A small binder against an AIDA repeat protein, one mutant at a time

Target, AIDA repeat-containing protein from Escherichia coli (possibly one domain of it): MLLENGGALLVRNGHQATNTTINSGGRQRVFSGGSATSTIINSSGEQEVSSGGSVTDTIINSGGRQRVSSGGSAIKTTIADGGRLQVDAGGSASQV
Starting binder, a 65-residue minibinder: MKTIKSLYLDKKDDDYEAAVFDKDGNLEIILKKVSPEDIEEILEAFKNDDDERLYAILKRIEKRQ

In silico complex, binder last:
Amino acid sequence: MLLENGGALLVRNGHQATNTTINSGGRQRVFSGGSATSTIINSSGEQEVSSGGSVTDTIINSGGRQRVSSGGSAIKTTIADGGRLQVDAGGSASQV
Amino acid sequence: MKTIKSLYLDKKDDDYEAAVFDKDGNLEIILKKVSPEDIEEILEAFKNDDDERLYAILKRIEKRQ
């Protein structure tokens, strides 16, 4: 799935997103029992995981951002040059 | 000791950089050229919500630079 140009995907309630590509203006939000695996975040794309959401195997390319907010969990995030991971209080990131 | 709100991990020129902000949005510490091993230690302390340990780790790394 490709997210861009203000496109947003909300992943919750036990639903799973796999192989999402997030380009400029795209956003994926994972929370409330949702999960995402193998997400690629390109320039100006954003993945946010919070409150009961989980993500695994995220790749953050140059200009991309992953945000792990309270109650969110991210495992195996790869940060390429120019990528950014932000972890807020209550968020959990490991294997970075 | 201040409550930490956010941790930013950036990768620039094949090096990790870490920035830590308190609950009021004030920048507390910026660390350059942070090793992968340091990143794991920082993240573990942050995950456990152990601000005292996190500050000790960050200060130790800052002193080595």

The site on the target runs from I79 to V96. Its strands hold G82 to D88 plus S92 and A93; loops supply I79, A80, D81, A89, G90, G91 and V96. The binder's strand 1 lies along this edge, and backbone hydrogen bonds join binder K5, L7, L9 and K11 to target A89, V87, L85 and G82/G83. Binder D10 forms a salt bridge with target R84, and Y16 on strand 2 rests on I79. Helix 1 adds L43 against A93 and V96, F46 against V87, D88 and A89, and K47 against S92.

Every structure and every verdict here comes from computation, and no experiment stands behind them. Each mutant is compared with the baseline, the best design so far.

Q: F46 sits on binder helix 1 and covers target V87, D88 and A89. In the computational model, does F46Q tighten or loosen the complex?

A: It is predicted to loosen it, so the baseline stays as it was. The model finds no reliable placement for Q46, so there are no new contacts to read. A likely reason is that a polar amide replaces a greasy ring beside V87 and A89.

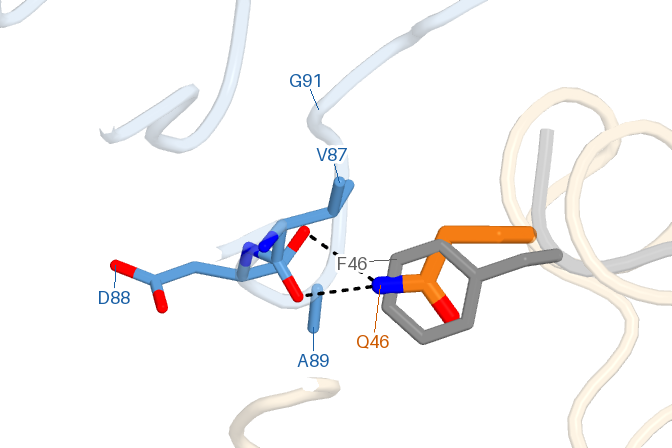
F46Q on the binder, with the old side chain in gray, the new one in orange and target residues V87, D88, A89 and G91 in blue. Dashes in these pictures mark polar contacts in a single prediction; the text goes by what most predictions agree on, which may be fewer bonds.

Q: L9, on strand 1, pairs with target L85 through the backbone and packs on it with its side chain. D14, in the loop, makes a backbone hydrogen bond to target D81 while its negative charge sits close to D81's. Is binding worse or better with L9M + D14E?

A: Worse, by prediction, and the baseline is kept. Neither new residue is placed with confidence. The glutamate keeps the negative charge near D81, so that awkward pairing probably isn't relieved, but the two substitutions can't be told apart here.

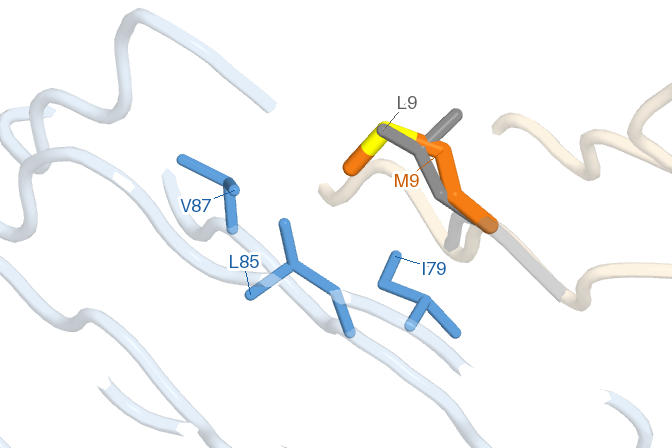
L9M on the binder, with target residues I79, L85 and V87.

Q: Back to F46, still packed on target V87, D88 and A89. Is F46L a neutral change as far as binding goes?

A: No, it's beneficial, and by a large margin in the model. This mutant becomes the baseline. L46 packs on V87 and A89 and gains a backbone hydrogen bond with G90, while neighbouring L43 now reaches V87 too. Leucine stays greasy but is smaller than phenylalanine, which may suit this patch better.

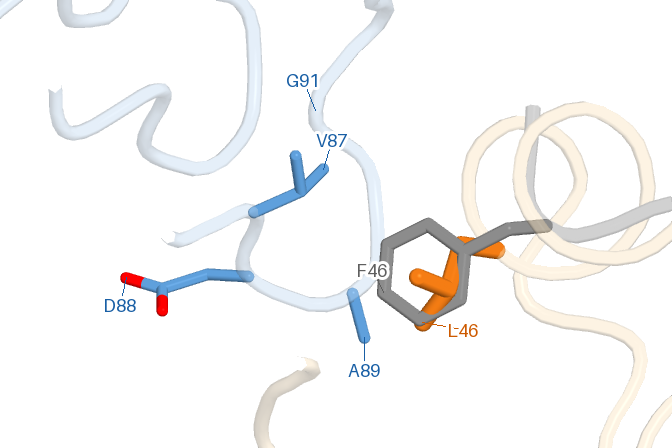
F46L on the binder, with target residues V87, D88, A89 and G91.

Q: K11, on strand 1, packs on target I79, A80 and D81, pairs with G82 and G83 through the backbone, and uses its side chain to hydrogen-bond the backbone of I79. Does K11R tighten or loosen the modelled complex?

A: Neither; the prediction is about the same, and the baseline keeps its lysine. R11 repeats every one of those contacts. Both side chains are long and positively charged, which probably explains the tie.

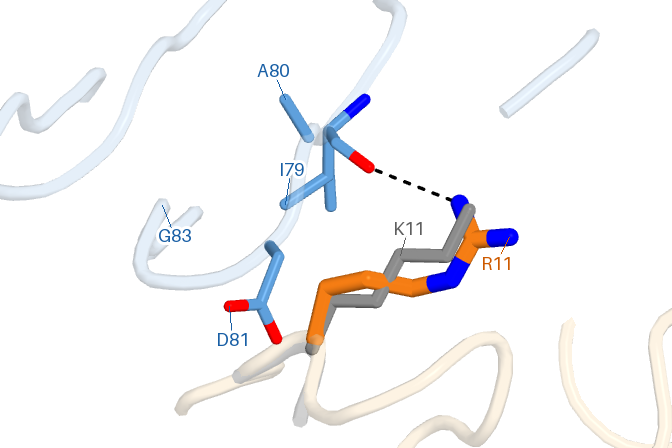
K11R on the binder, with target residues I79, A80, D81 and G83.

Q: Y16, on strand 2, packs on target I79. Is binding worse or better with Y16K?

A: Far worse, according to the model, and the substitution is dropped. K16 has no trustworthy placement. Presumably a charged chain is a poor replacement for an aromatic ring against greasy I79.

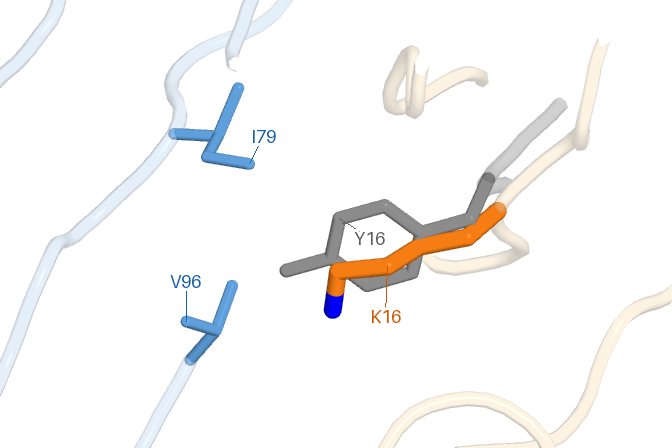
Y16K on the binder, with target residues I79 and V96.

Q: S6, on strand 1, only grazes target Q86, V87 and D88. D13, in the loop, makes a backbone hydrogen bond to target D81 but holds a like charge near it. Is S6R + D13G a neutral change?

A: No, it's beneficial in the prediction, and the pair joins the baseline. R6 packs on Q86 and forms a salt bridge with D88; G13 keeps the backbone bond to D81 without the negative side chain. There are costs: Y8 loses a hydrogen bond to Q86, K11 its side-chain bond to the backbone of I79, and D14 its backbone bond to D81. Better charge matching is a plausible reason, though the two substitutions' shares are unknown.

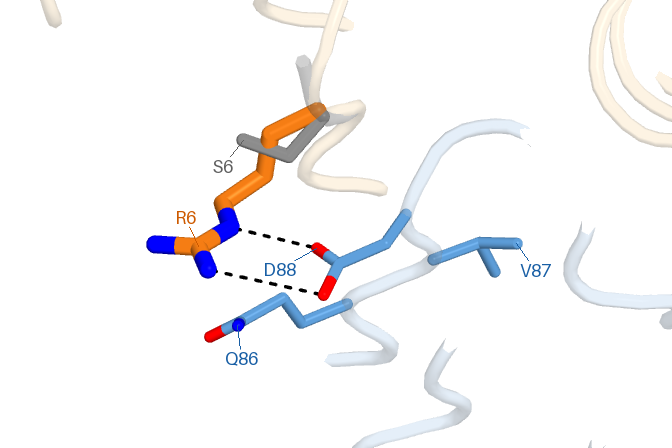
S6R on the binder, with target residues Q86, V87 and D88.

Q: K47, on helix 1, packs on target S92. Does K47E tighten or loosen the complex in the model?

A: It is expected to loosen it, so K47 remains in the baseline. Yet E47 packs on both G91 and S92 and adds a hydrogen bond to S92. The contacts don't explain this result.

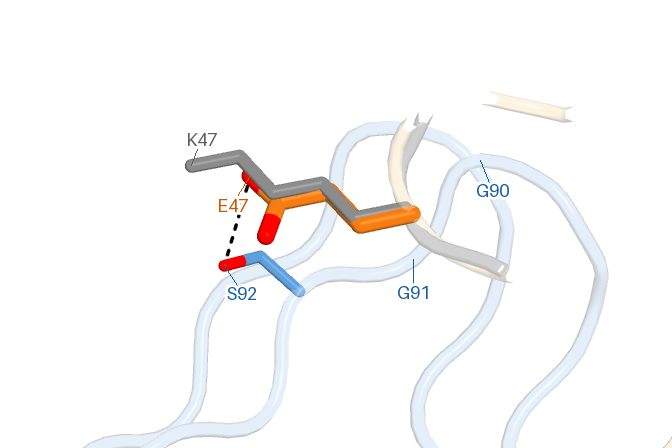
K47E on the binder, with target residues G90, G91 and S92.

Q: L9 now packs on target I79 as well as L85, and still pairs with L85 through the backbone. Its strand neighbour K12 has only slight contact with D81. Is binding worse or better with L9T + K12P?

A: Far worse, as predicted, and the baseline is unchanged. Neither residue settles into a dependable position. Threonine is smaller and more polar than leucine, and proline often disturbs strands; either could be to blame.

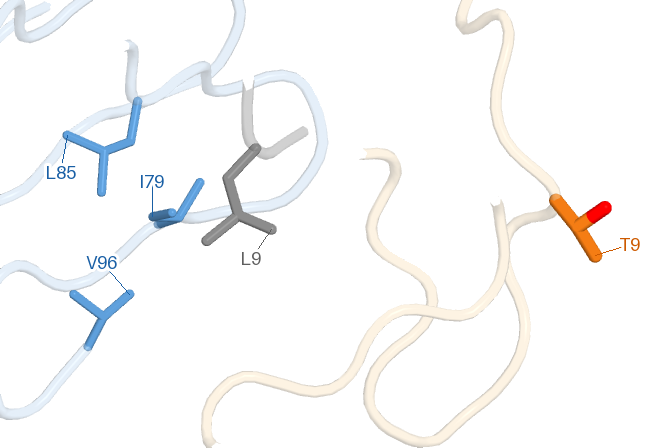
L9T laid onto the earlier design's pose, with target residues I79, L85 and V96.

Q: L9 again, with the same contacts to target I79 and L85. Is L9F a neutral change?

A: No, it's detrimental in the model, and leucine stays. F9 keeps its pairing and packing with L85 but loses I79. Elsewhere, binder I39 gains V96, while L46 loses its packing on D88 and its backbone bond with G90. The larger ring may fit less well here.

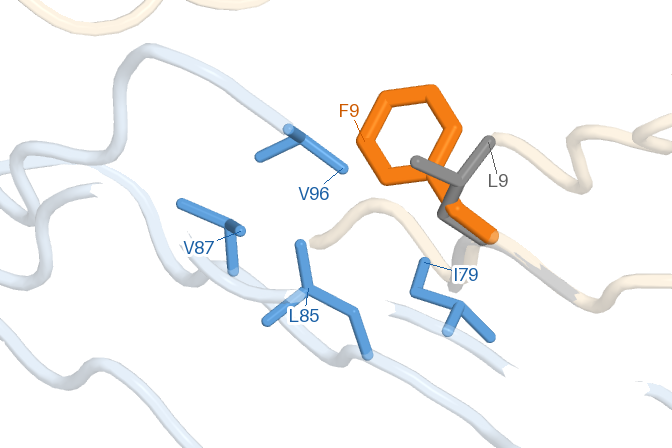
L9F on the binder, with target residues I79, L85, V87 and V96.

Q: The same L9, between target I79 and L85, can also be made larger still. Does L9W tighten or loosen the modelled complex?

A: It loosens it greatly, by prediction, and the baseline holds. W9 cannot be placed with confidence, so no contacts are available. Excess bulk is the likely trouble.

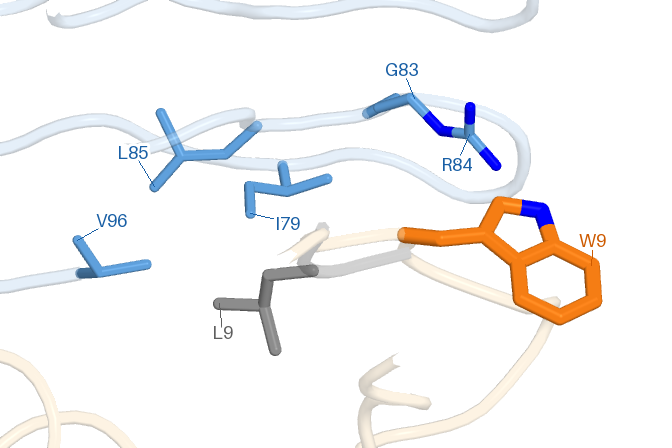
L9W laid onto the earlier design's pose, with target residues I79, G83, R84, L85 and V96.

Q: D10, on strand 1, packs on target R84 and forms a salt bridge with it; K47, on helix 1, packs on S92. Is binding worse or better with D10W + K47I?

A: Far worse in the computation, so both originals stay. W10 has little contact with G83 and R84, and the salt bridge is gone. I47 still packs on S92. K11 also loses A80, D81 and its backbone bond with G83. Losing the charge partner for R84 probably matters, but this mutant doesn't isolate it.

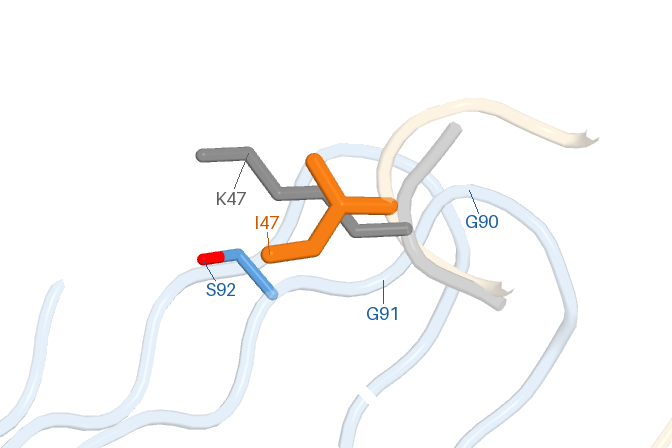
K47I on the binder, with target residues G90, G91 and S92.

Q: K11 packs on target I79, A80 and D81 and pairs with G82 and G83, but now lacks its side-chain bond to I79. D49, in a loop, merely brushes A89. Is K11R + D49E a neutral change?

A: No, it's predicted to be beneficial, and the mutant becomes the baseline. R11 keeps K11's contacts and restores the side-chain hydrogen bond to the backbone of I79. E49 packs on A89 and G90, perhaps because its side chain is longer. K11R alone made no difference in an earlier baseline, but that doesn't settle which substitution helps here.

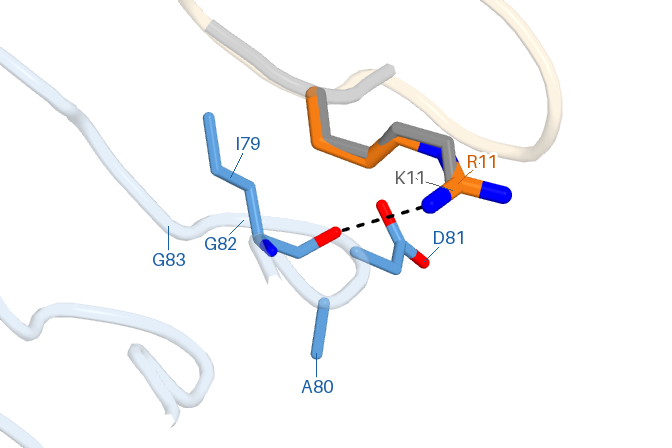
K11R on the binder, with target residues I79, A80, D81, G82 and G83.

Q: Y8, on strand 1, packs on target R84 and Q86. Does Y8I tighten or loosen the complex in the model?

A: Neither; it comes out about the same, and the baseline keeps tyrosine. I8 packs on the same two residues, so this spot seems not to need an aromatic ring.

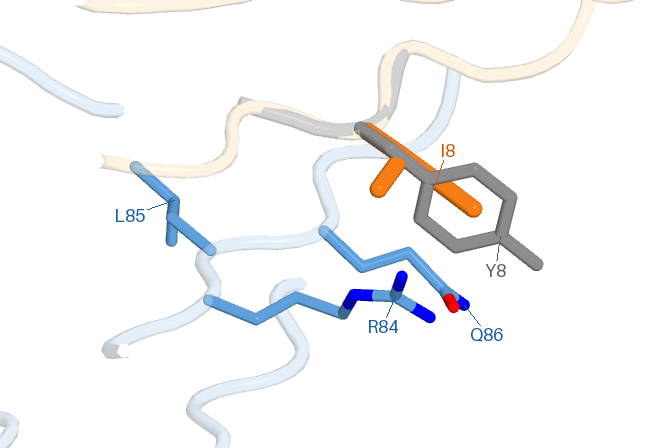
Y8I on the binder, with target residues R84, L85 and Q86.

Q: L46, on helix 1, packs on target V87, D88 and A89 and has a backbone bond with G90; nearby K47 packs on S92. Is binding worse or better with L46E + K47R?

A: Far worse, the model predicts, and the baseline stands. E46 keeps only V87. R47 gains S94 and a side-chain hydrogen bond to the backbone of A93, but R6 loses its salt bridge with D88, L9 loses I79 and E49 loses A89. A charged residue in a greasy patch is a likely cause, though the substitutions came together.

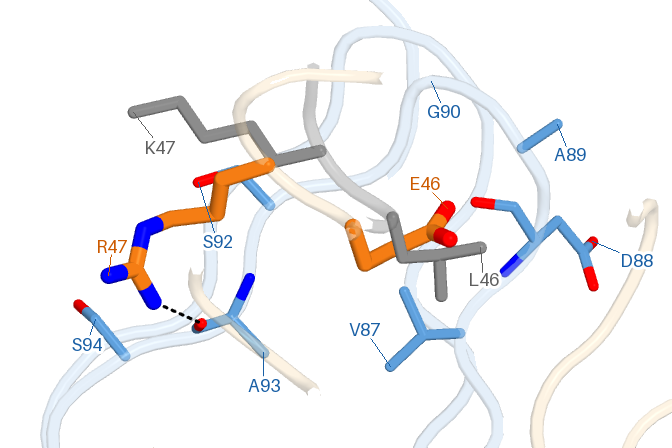
L46E + K47R on the binder, with target residues V87, D88, A89, G90, S92, A93 and S94.

Q: Y8 still packs on target R84 and Q86, while D38, on helix 1, has no steady contact with the target. Is Y8I + D38E a neutral change?

A: Yes, neutral or close to it by prediction, and the baseline is retained. I8 keeps both contacts, and E38 is as detached as D38 was, with its charge unchanged.

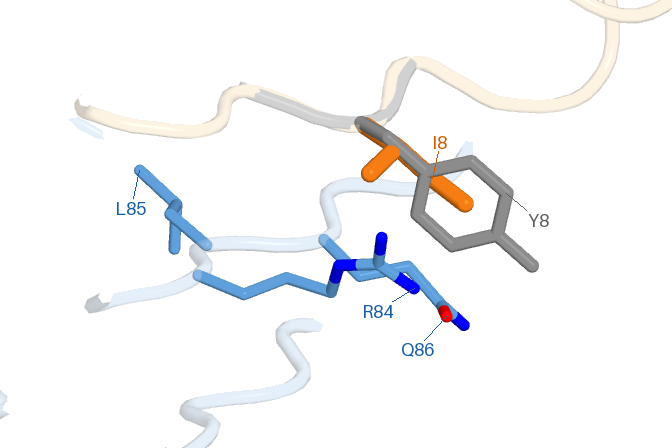
Y8I on the binder, with target residues R84, L85 and Q86.

Q: L9 packs on target I79 and L85 and pairs with L85; Y16 packs on I79 from strand 2. Does L9F + Y16H tighten or loosen the modelled complex?

A: It is predicted to loosen it, and the baseline is kept. F9 again loses I79 while holding L85, H16 still packs on I79, and I39 gains V96. R6 now sits near the like charge of target R67. L9F was also unfavorable alone, so what Y16H adds is unclear.

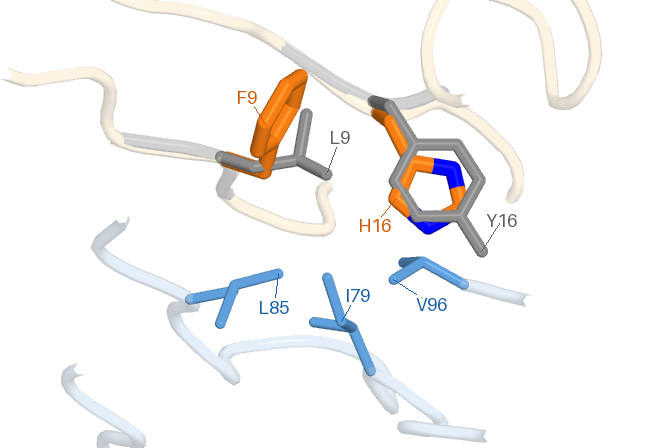
L9F + Y16H on the binder, with target residues I79, L85 and V96.

The best design overall is therefore the mutant that brought in K11R + D49E, on top of F46L and S6R + D13G. It is predicted to be far better than the start, with a confident modelled interface, though whether it really binds is unknown.

Final binder: MKTIKRLYLDRKGDDYEAAVFDKDGNLEIILKKVSPEDIEEILEALKNEDDERLYAILKRIEKRQ

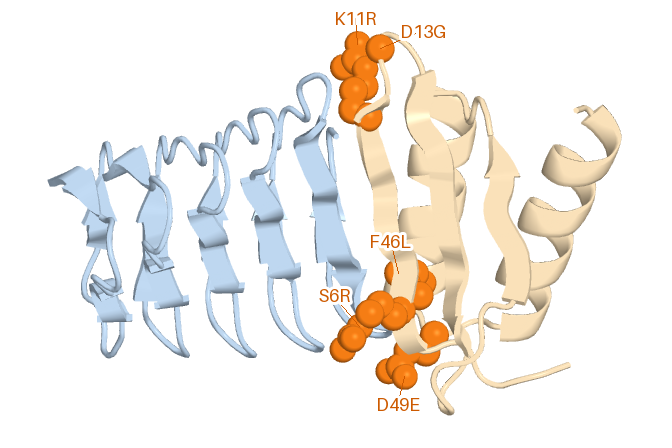
The whole final complex, with the target in pale blue, the binder in pale orange, and the side chains that differ from the start as orange spheres.

What does this target want from a binder? The predictions favor a strand laid along its edge, with backbone pairing from binder positions 5, 7, 9 and 11 to A89, V87, L85 and G82/G83. At position 9 they favor leucine, touching I79 and L85: phenylalanine and tryptophan each do worse alone, and methionine and threonine do worse in company. At position 46, leucine suits the patch around V87 and A89 better than phenylalanine, while glutamine does worse and glutamate appears only in a failing pair.

Charge should answer charge. Acidic D10 faces R84, and basic R6 faces D88, although neither effect is isolated. Near D81, a long basic residue at 11 fits, lysine or arginine, and glycine at 13 avoids a like charge. Position 16 favors tyrosine against I79 and not lysine; histidine is unresolved. Position 8 accepts tyrosine or isoleucine. Lysine at 47 is the safe choice, since glutamate does worse despite more contacts, and glutamate at 49 may help by reaching A89 and G90.

The things to avoid, then, are polar or charged side chains in the greasy patches, oversized rings at position 9, and like charges facing each other. A longer contact list alone is no guarantee of a better prediction.